Replacements in an antibody Fv directed at GINS protein PSF1

The target was the probable DNA replication complex GINS protein PSF1 (gins1) of Dictyostelium discoideum.

Target sequence: MFTKTAIELIKELRGTDSIPHYNDTSIKATIDEMIALYEDLIKTITEHKEQKKEPFYLQHAITFHNSINRDKRCILAYLNERLNRIKEYRWSSGQSLLPDQLKERLSQNEIQFFSEYDKILTEYNSKVGLDLTIDPQPPKELYIEVRVIKELGEVVLNSGCTVNLNLNTTHFLKRSDITNLVKNGSLEHII

Starting Fv, numbered sequentially along each chain: VH: QVQLVQSGAEVKKPGASVKVSCKAFGYTFTGYYMHWVRQAPGQGLEWVGWIYPNSGGTKYAQKFQGRVTMTRDTSISTAYMELSRLRSDDTAVYYCAREGDSYRSSGFYFDYWGQGTMVTVSS VL: DIQMTQSPSSVSASVGDRVTIACRASQSISNYLNWYQQRPGKAPQLLIYAASSLQSGVPSRFSGSGSGTDFTLTINSLQPEDFATYYCQQYYSTPYTFGGGTKLEIK

Predicted starting complex, target first:
């Protein structure tokens, strides 16, 4: 039965909340199956063009084609889901360094992907002036980011500063100046 | 609900072997790494190794390399740890522990543990 | 092998006290550190992962901090159920190693 090995790759991932060891053996077996199916497809098409065709050649060709596509989709889904889990790990760990145990479970290409993803994320965090992954808590005591929910217009804060709090605009304001406005629902704390 | 149930206490003589079992319930056994950790009486915790039940692949702490063998039977969702050439300092409680979600929660931690199996090595 | 050193080895404290337990790694382990609680006769239970992240169901009086080589577990306002032994554990590199434990006793 075609595509059995490819389906088992997907089942491996769906059965776990971890990043399991990269299944190089099953990926290679699936690629070998795709190559064999492609050779059978070409043979079927070539034999039809050159001489009278056996009954059901179209059904054979469609079967080979659909099986190749299913194998392809399964491999791509497997690889993409693994990459998504690696990205999630980078976010949840907040660290640029992979533990040795995870490196042992990843392919070389996946380790390289993590390195490139980390580089992009680190550059972005540097430009915005905070690390979105190390401590994803809002600043609690001094300044918070808020969205204006009710049109307030020009407001004089306790500190003496004047700000325009227009509907759906966002502001980075001292928590002590706006505590009552957050409590009464005029401002929403953006986390 | 996840549960790990271990085999009962064992008393062995030096030089013998012991095989401890750990039966898994409430989750896909083949999808999670299973670790073994031991604790000598009145002492701290010591990692022995892991098995990945899907492939049967293992890794052992160097201290146990050559004396420990970890296996599994996926048809009954059971992991095994066998320790050979037992010494008196192998007297400990042996725990199986499941490795938890390693990518969403950012850690390689043991989220569920068996009840422990006391192995006593005495002459 | 990465050695994990806990201090103190035991602490005597009263309900309501604040307790701090230290853990030091022999090399940098980033934030790849777990804290476990073990009650007498029971298997360990995870309290904190990634040095500072609280496991689901763990009371907020527990907190962890640190990165690199120096880590702490803090218990604010001790409760009777908190009297147990606490272990740090690194997961940066195999073999995974545990600290020697800190026994927390009522007195």
């Amino acid at each position: 039965m075609f595509t059995k090995t490819a389906i088992e790759l997907i089942k491996e991932l769906r059965g776990t909340d971890s990043i399991p060891h990269y299944n190089d053996t099953s990926i290679k077996a699936t690629i070998d199956e795709m190559i064999a199916l492609y050779e059978d497809l070409i043979k079927t098409i070539t034999e039809h063009k050159e001489q009278k065709k056996e009954p059901f050649y179209l059904q054979h060709a469609i079967t080979f084609h659909n099986s190749i596509n299913r194998d392809k989709r399964c491999i791509l889904a497997y690889l993409n889901e693994r990459l998504n889990r690696i990205k999630e790990y980078r976010w949840s760990s907040g660290q640029s360094l992979l533990p040795d145990q995870l490196k042992e479970r990843l392919s070389q290409n996946e380790i390289q992907f993590f390195s490139e993803y980390d580089k992009i994320l680190t550059e972005y965090n540097s430009k915005v002036g905070l690390d979105l992954t190390i401590d994803p808590q809002p600043p609690k005591e001094l300044y918070i980011e808020v969205r204006v929910i009710k049109e307030l217009g020009e407001v004089v804060l306790n500190s003496g500063c004047t700000v325009n709090l227009n509907l759906n605009t966002t502001h980075f304001l001292k928590r002590s100046d706006i505590t009552n406005l957050v409590k009464n629902g005029s401002l929403e704390h953006i986390i | 609900q996840v549960q790990l149930v271990q085999s009962g206490a064992e008393v062995k003589k030096p030089g013998a072997s012991v095989k401890v079992s750990c039966k898994a319930f409430g989750y896909t056994f083949t999808g999670y790494y299973m670790h073994w950790v031991r604790q000598a009486p009145g002492q701290g915790l010591e990692w022995v190794g892991w098995i990945y039940p899907n492939s049967g692949g293992t890794k052992y702490a160097q201290k146990f390399q050559g004396r420990v063998t970890m296996t599994r039977d996926t048809s009954i969702s059971t992991a095994y740890m066998e320790l050979s050439r037992l010494r008196s300092d192998d007297t400990a409680v042996y725990y199986c522990a499941r490795e938890g979600d390693s990518y969403r929660s950012s850690g390689f931690y043991f989220d569920y543990w068996g009840q422990g199996t006391m192995v006593t090595v005495s002459s | 092998d990465i050695q994990m050193t806990q201090s103190p080895s035991s602490v005597s404290a009263s309900v309501g006290d604040r307790v701090t337990i230290a853990c030091r790694a022999s090399q940098s382990i980033s934030n790849y550190l777990n804290w476990y609680q073990q009650r007498p006769g029971k298997a360990p239970q995870l309290l904190i992962y990634a040095a500072s992240s609280l496991q689901s169901g763990v009371p907020s009086r527990f907190s962890g901090s640190g990165s690199g080589t120096d880590f702490t577990l803090t218990i604010n306002s001790l409760q009777p159920e908190d009297f147990a032994t606490y272990y740090c554990q690194q997961y940066y590199s195999t073999p995974y190693t545990f600290g020697g434990g800190t026994k927390l006793e009522i007195k």

All structures and binding effects are a prediction model's estimates, presumably sensible but not measured.

(1) Heavy-chain Gly31 to Thr (CDR-H1) with light-chain Ser93 to Lys (CDR-L3) left predicted binding about the same. Thr31 lay against target Glu12 and Thr16 and hydrogen-bonded to the Gly15 backbone, while Lys93 touched target Asp100 without the serine's hydrogen bond. Gains and losses may have cancelled. The starting design remained the current lead.

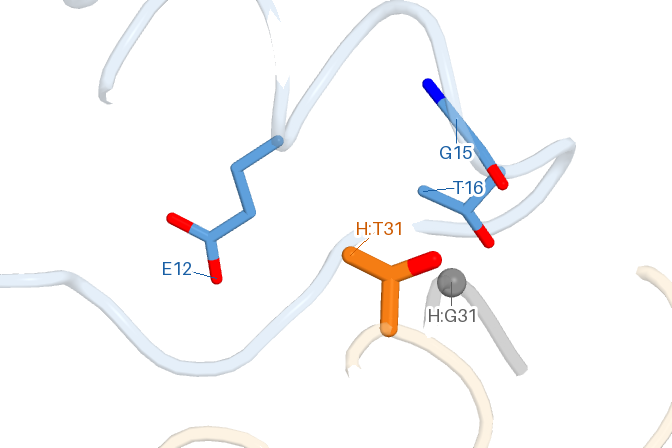
Heavy-chain Gly31 to Thr, with the old residue in gray, the new in orange, and target Glu12, Gly15 and Thr16 in blue. The close-ups each come from a single predicted structure, whose polar contacts are dashed; the discussion ignores those that don't recur across predictions.

(2) Heavy-chain Glu99 to Leu (CDR-H3) with light-chain Ser53 to Phe (CDR-L2) gave a better predicted binder. Leu99 rested against target Gln101, and heavy-chain Asp101 took over the glutamate's salt bridge to target Arg105. Unlike the serine, Phe53 reached a hydrophobic patch formed by target Cys161, Val163 and Leu173. Either replacement could have helped, and both were carried forward.

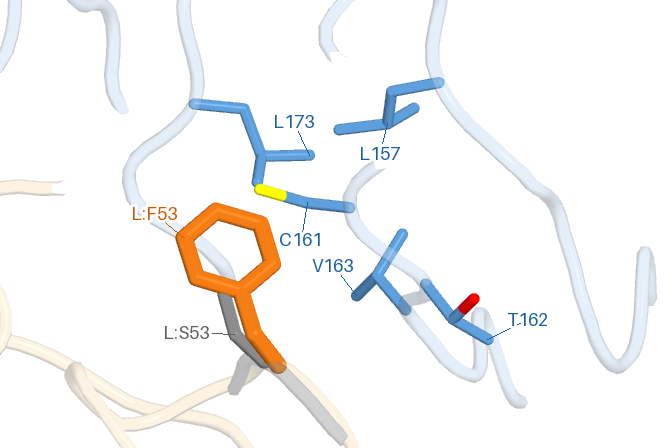
Light-chain Ser53 to Phe beside target Cys161, Val163 and Leu173, with the old binder overlaid on the new pose.

(3) Heavy-chain Tyr52 to Phe (CDR-H2) with light-chain Phe53 to Ser had a neutral predicted effect and was not kept. Either ring at heavy-chain position 52 met target His21, so that contact did not need the hydroxyl. Ser53 gave up the hydrophobic patch, suggesting that the patch was dispensable.

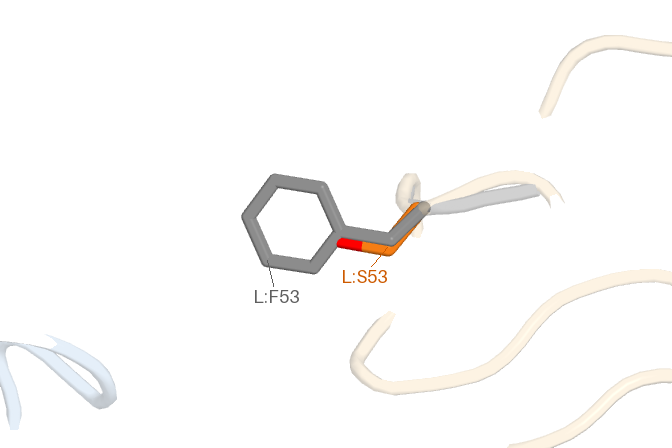
Light-chain Phe53 to Ser in overlay, with no target residue near enough to draw.

(4) Heavy-chain Tyr109 to Pro (CDR-H3) with light-chain Phe53 to Ser made a far poorer predicted binder, which was discarded. The mutant could not be placed reliably on the target. Tyr109 had made no stable target contact, but proline restricts the backbone and lacks an amide hydrogen, so it may have distorted the binding loop.

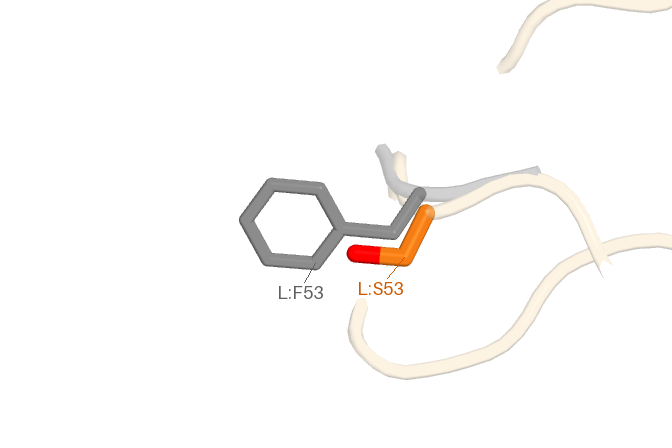
Overlay of light-chain Phe53 to Ser, with no target residue in drawing range.

(5) With light-chain Ser30 to Asp (CDR-L1) and Phe53 to Ser, the modelled interaction was essentially unchanged. Asp30 still lay against target Gln95 but lacked the serine's hydrogen bond, and Ser53 again left the hydrophobic patch. Neither contact appeared essential, and the current lead stood.

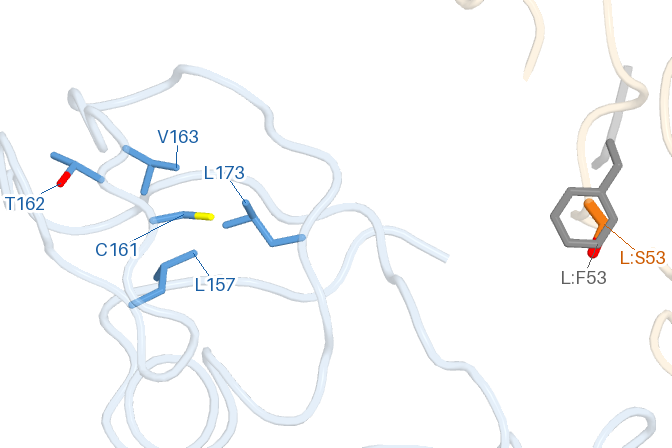
Light-chain Phe53 to Ser with target Leu157, Cys161, Val163 and Leu173.

(6) Heavy-chain Gly57 to Tyr (CDR-H2) with light-chain Phe53 to Ser had a slightly positive predicted effect. Tyr57 reached target His21, where glycine had offered no side chain. The hydrophobic patch was released, while light-chain Asn31 and Tyr32 gained contact with target Gln95 and Leu97, respectively, perhaps compensating. This mutant became the current lead, differing from the start by heavy-chain Leu99 and Tyr57.

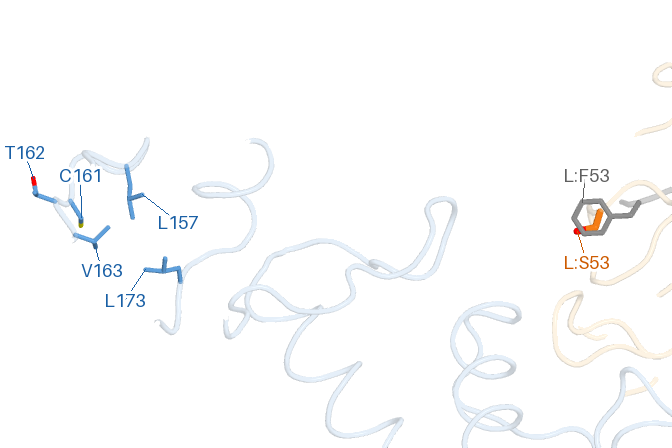
Light-chain Phe53 to Ser beside target Cys161, Thr162, Val163 and Leu173.

(7) Heavy-chain Thr28 to Ser (CDR-H1) and Tyr57 to Gly produced a comparable predicted binder, which was not adopted. Ser28 lost a glancing contact with target Gly15, and Gly57 lost the contact with target His21. New contacts elsewhere, including a salt bridge from light-chain Arg24 to target Glu154, may have offset these losses.

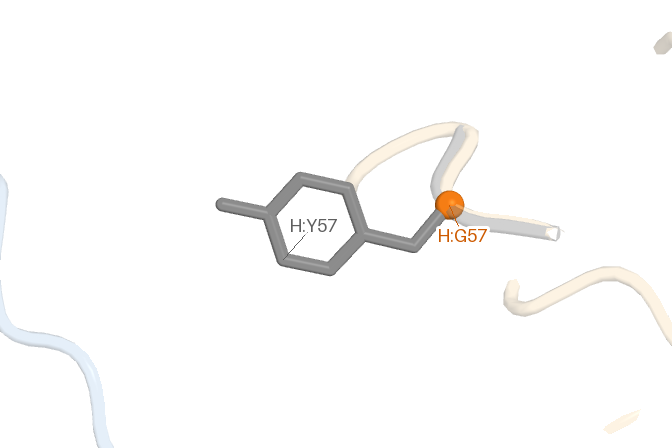
Heavy-chain Tyr57 to Gly in overlay, with no target residue close enough to show.

(8) Heavy-chain Tyr57 to Gly and Ser105 to Glu (CDR-H3) probably weakened the modelled interaction. Ser105 had only grazed target Ser92, whereas Glu105 formed a backbone hydrogen bond to it. However, neighboring heavy-chain Ser106 lost its packing against target Tyr89 and Ser92, and Gly57 no longer reached target His21. The new charge found no salt-bridge partner and may have unsettled the loop. The current lead was retained.

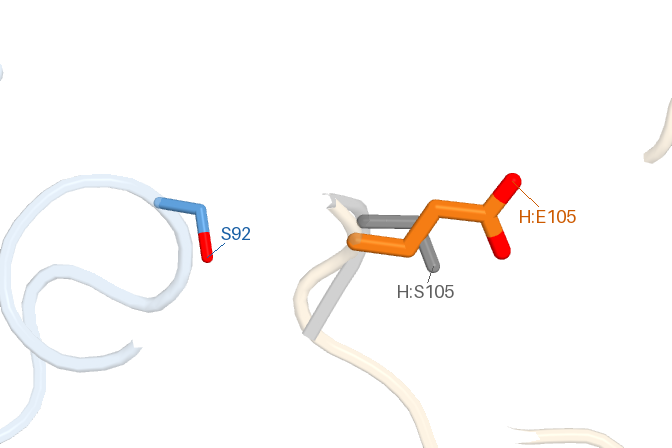
Heavy-chain Ser105 to Glu beside target Ser92.

(9) Heavy-chain Tyr57 to Gly and Gly107 to Ala (CDR-H3) made no appreciable difference to predicted binding, and neither was kept. Position 107 had no stable target contact as either residue. Only the contact of Tyr57 with target His21 disappeared, suggesting that it contributed little.

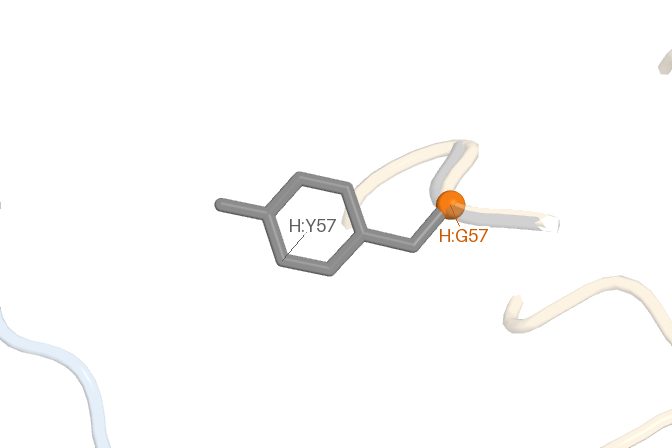
Overlay of heavy-chain Tyr57 to Gly, with no target residue within drawing range.

(10) For heavy-chain Tyr57 to Gly and Ser102 to Ala (CDR-H3), the predicted effect was negative, so the current lead stood. Ser102 had hydrogen-bonded to both the backbone and side chain of target Asp17. Alanine, lacking a hydroxyl, made neither bond, and heavy-chain Tyr103 lost its backbone bond to the same residue. Gly57 again gave up target His21, but that had been tolerated in mutants 7 and 9, making a disturbance around position 102 the likelier cause.

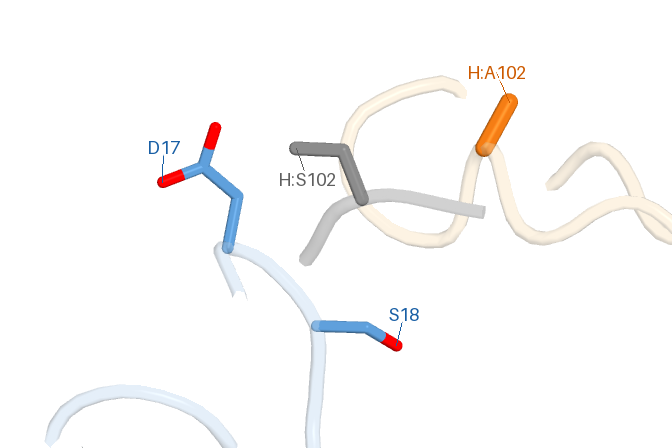
Heavy-chain Ser102 to Ala with target Asp17 and Ser18.

(11) Heavy-chain Tyr57 to Gly and Phe108 to Met (CDR-H3) yielded a slightly better predicted binder. Phe108 had sat against target Tyr89, Pro99, Gln101 and Leu102, a surface that methionine only skimmed, and Gly57 lost target His21. These local changes did not explain the gain, although heavy-chain Thr28 and Tyr32 picked up contacts along target Gly15, Thr16 and Asp17. The current lead now carried heavy-chain Leu99 and Met108 as its only replacements.

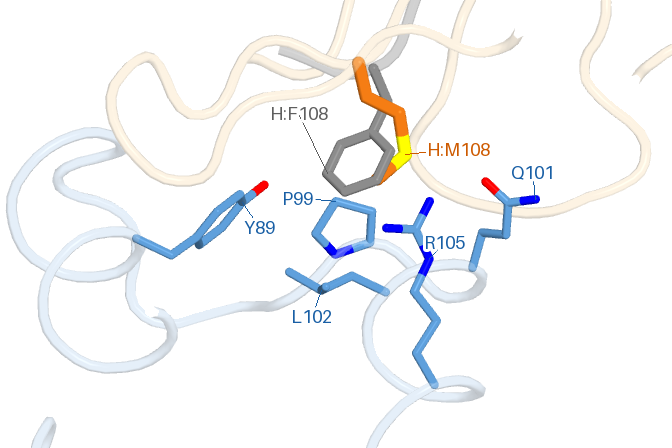
Heavy-chain Phe108 to Met among target Tyr89, Pro99, Gln101, Leu102 and Arg105.

(12) After heavy-chain Met108 to Phe and light-chain Tyr91 to His (CDR-L3), the modelled interaction became weaker. The smaller, more polar His91 only brushed target Pro99, which tyrosine had packed against. Phe108 met target Tyr89 and Gln101 but missed that proline, so poorer coverage of its nonpolar ring was a plausible cause. The mutant was dropped.

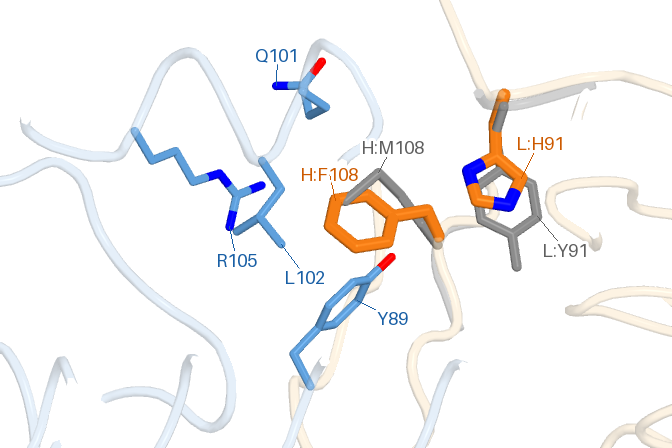
Heavy-chain Met108 to Phe and light-chain Tyr91 to His in overlay, with target Tyr89, Gln101, Leu102 and Arg105.

(13) Heavy-chain Ser102 to Asn and Met108 to Phe left predicted binding level with the current lead, which was retained. Ser102 had by then only marginal contact with target Asp17 and Ser18, and Asn102 had no stable contact, so direct contact from this position appeared optional. Phe108 fitted more closely than methionine around target Pro99 and Leu102, while CDR-H1 lost contacts with target Gly15 and Thr16.

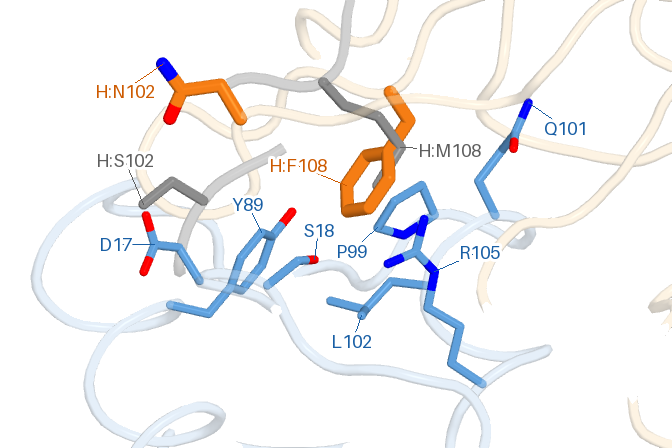
Heavy-chain Ser102 to Asn and Met108 to Phe, with target Asp17, Ser18, Tyr89 and Pro99.

(14) Heavy-chain Ser102 to His and Met108 to Phe resulted in a poorer predicted binder, which was not kept. His102 lay against target Asp17, while the Phe108 packing and CDR-H1 losses resembled those of mutant 13. Because the two mutants differed only at position 102, histidine seemed less suitable there than asparagine, possibly owing to its bulkier ring.

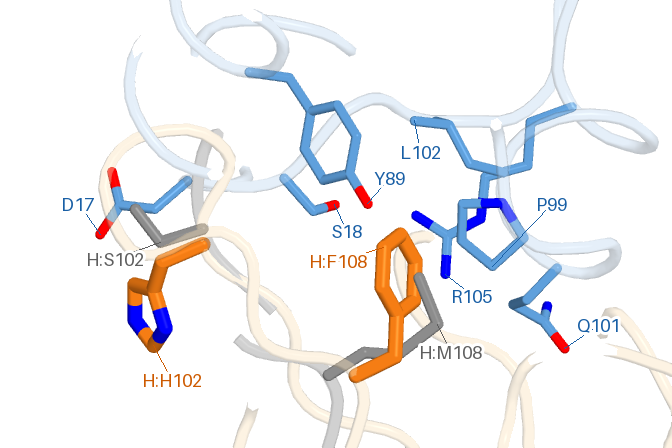
Heavy-chain Ser102 to His and Met108 to Phe, with target Asp17, Ser18, Tyr89 and Pro99.

(15) Heavy-chain Asn54 to Lys (CDR-H2) and Met108 to Phe, together with light-chain Ser28 to Asp (CDR-L1), had a neutral predicted effect. Lys54 turned a faint contact with target Glu12 into a salt bridge, Phe108 regained its packing, and light-chain position 28 stayed out of contact. Surface salt bridges compete with water, which may explain the lack of gain. The current lead was unchanged.

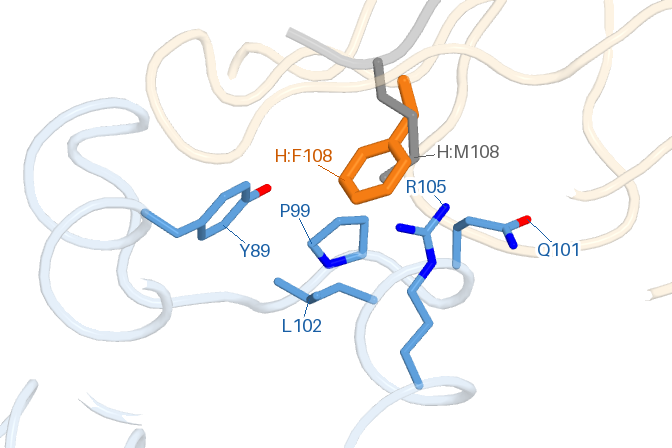
Heavy-chain Met108 to Phe with target Tyr89, Pro99, Gln101, Leu102 and Arg105.

(16) Heavy-chain Met108 to Phe with light-chain Ser30 to Gly made the modelled interaction slightly stronger. Phe108 settled against target Tyr89, Pro99, Gln101 and Leu102, whereas Gly30 lost the serine's hydrogen bond to target Gln95. Similar phenylalanine packing had accompanied no gain in mutants 13 to 15, so the contacts left the result unexplained. This mutant became the current lead, with heavy-chain Leu99 and light-chain Gly30 as its only replacements.

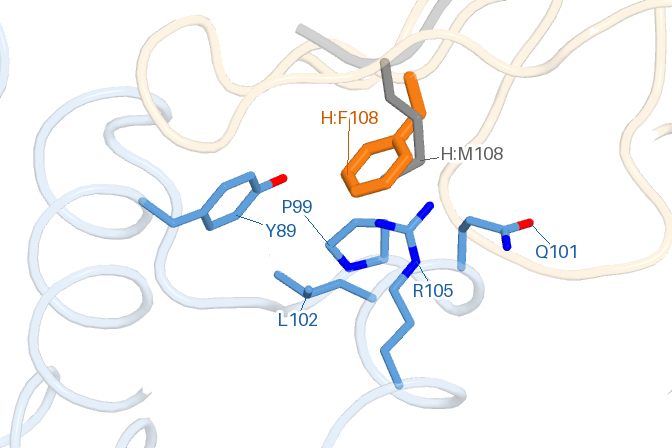
Heavy-chain Met108 to Phe beside target Tyr89, Pro99, Gln101 and Leu102.

(17) Heavy-chain Leu99 to Gln, Gly100 to Val and Ser105 to Asn (all CDR-H3), with light-chain Thr94 to Tyr (CDR-L3), gave a better predicted binder, and all were kept. The pose shifted. Gln99 hydrogen-bonded to target Gln101, where leucine had only packed. Tyr94 lost threonine's side-chain bond to target Asp100 but kept the backbone bond, spread across target Asp100, Gln101 and Glu104, and hydrogen-bonded to the last. Val100, like glycine, made no stable contact, and Asn105 still only grazed target Ser92. A closer match to this polar surface may explain the gain, but no replacement was tested alone.

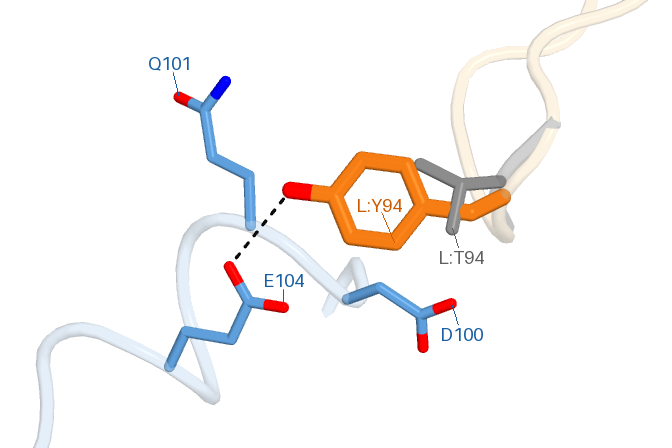
Light-chain Thr94 to Tyr in overlay, with target Asp100, Gln101 and Glu104.

Mutant 17 was the best design overall and a far better predicted binder than the start, with a confidently modelled interface. It carried heavy-chain Gln99, Val100 and Asn105, and light-chain Gly30 and Tyr94.

Final Fv: VH: QVQLVQSGAEVKKPGASVKVSCKAFGYTFTGYYMHWVRQAPGQGLEWVGWIYPNSGGTKYAQKFQGRVTMTRDTSISTAYMELSRLRSDDTAVYYCARQVDSYRNSGFYFDYWGQGTMVTVSS VL: DIQMTQSPSSVSASVGDRVTIACRASQSIGNYLNWYQQRPGKAPQLLIYAASSLQSGVPSRFSGSGSGTDFTLTINSLQPEDFATYYCQQYYSYPYTFGGGTKLEIK

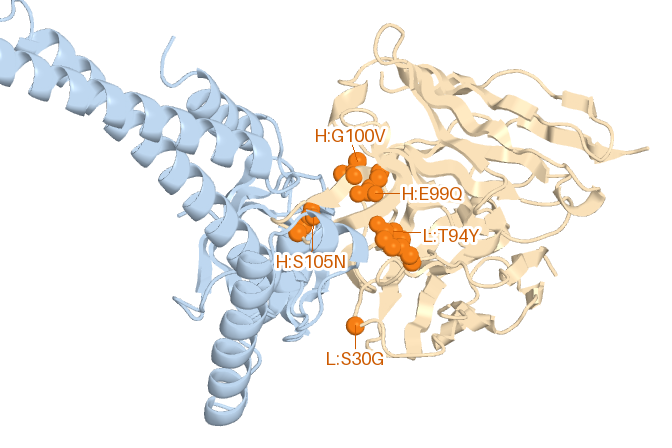
The final complex, with the target in pale blue, the binder in pale orange and side chains differing from the start as orange spheres.

The predictions favored an interface carried by CDR-H3, CDR-L1 and CDR-L3. Aromatic side chains supplied much of the packing: heavy-chain Tyr103 against target Ile19, Arg85, Glu88 and Tyr89, and light-chain Tyr32 and Tyr92 around target Leu97 and Pro99. The small heavy-chain Ser106 fitted against target Ser92 and Ser93. Complementary charges paired heavy-chain Asp101, Arg104 and Lys59 with target Arg105, Asp17 and Glu104, respectively. Opposite target Asp100, Gln101 and Glu104, the preferred combination offered neutral hydrogen-bonding side chains at heavy-chain Gln99 and light-chain Ser93 and Tyr94.

Although replacements were always combined, the predictions argued for serine or asparagine over alanine or histidine at heavy-chain position 102. They argued against heavy-chain Pro109, light-chain His91 and, less certainly, heavy-chain Glu105. Outlying contacts, such as the patch around target Val163 or a salt bridge to target Glu12, appeared unnecessary.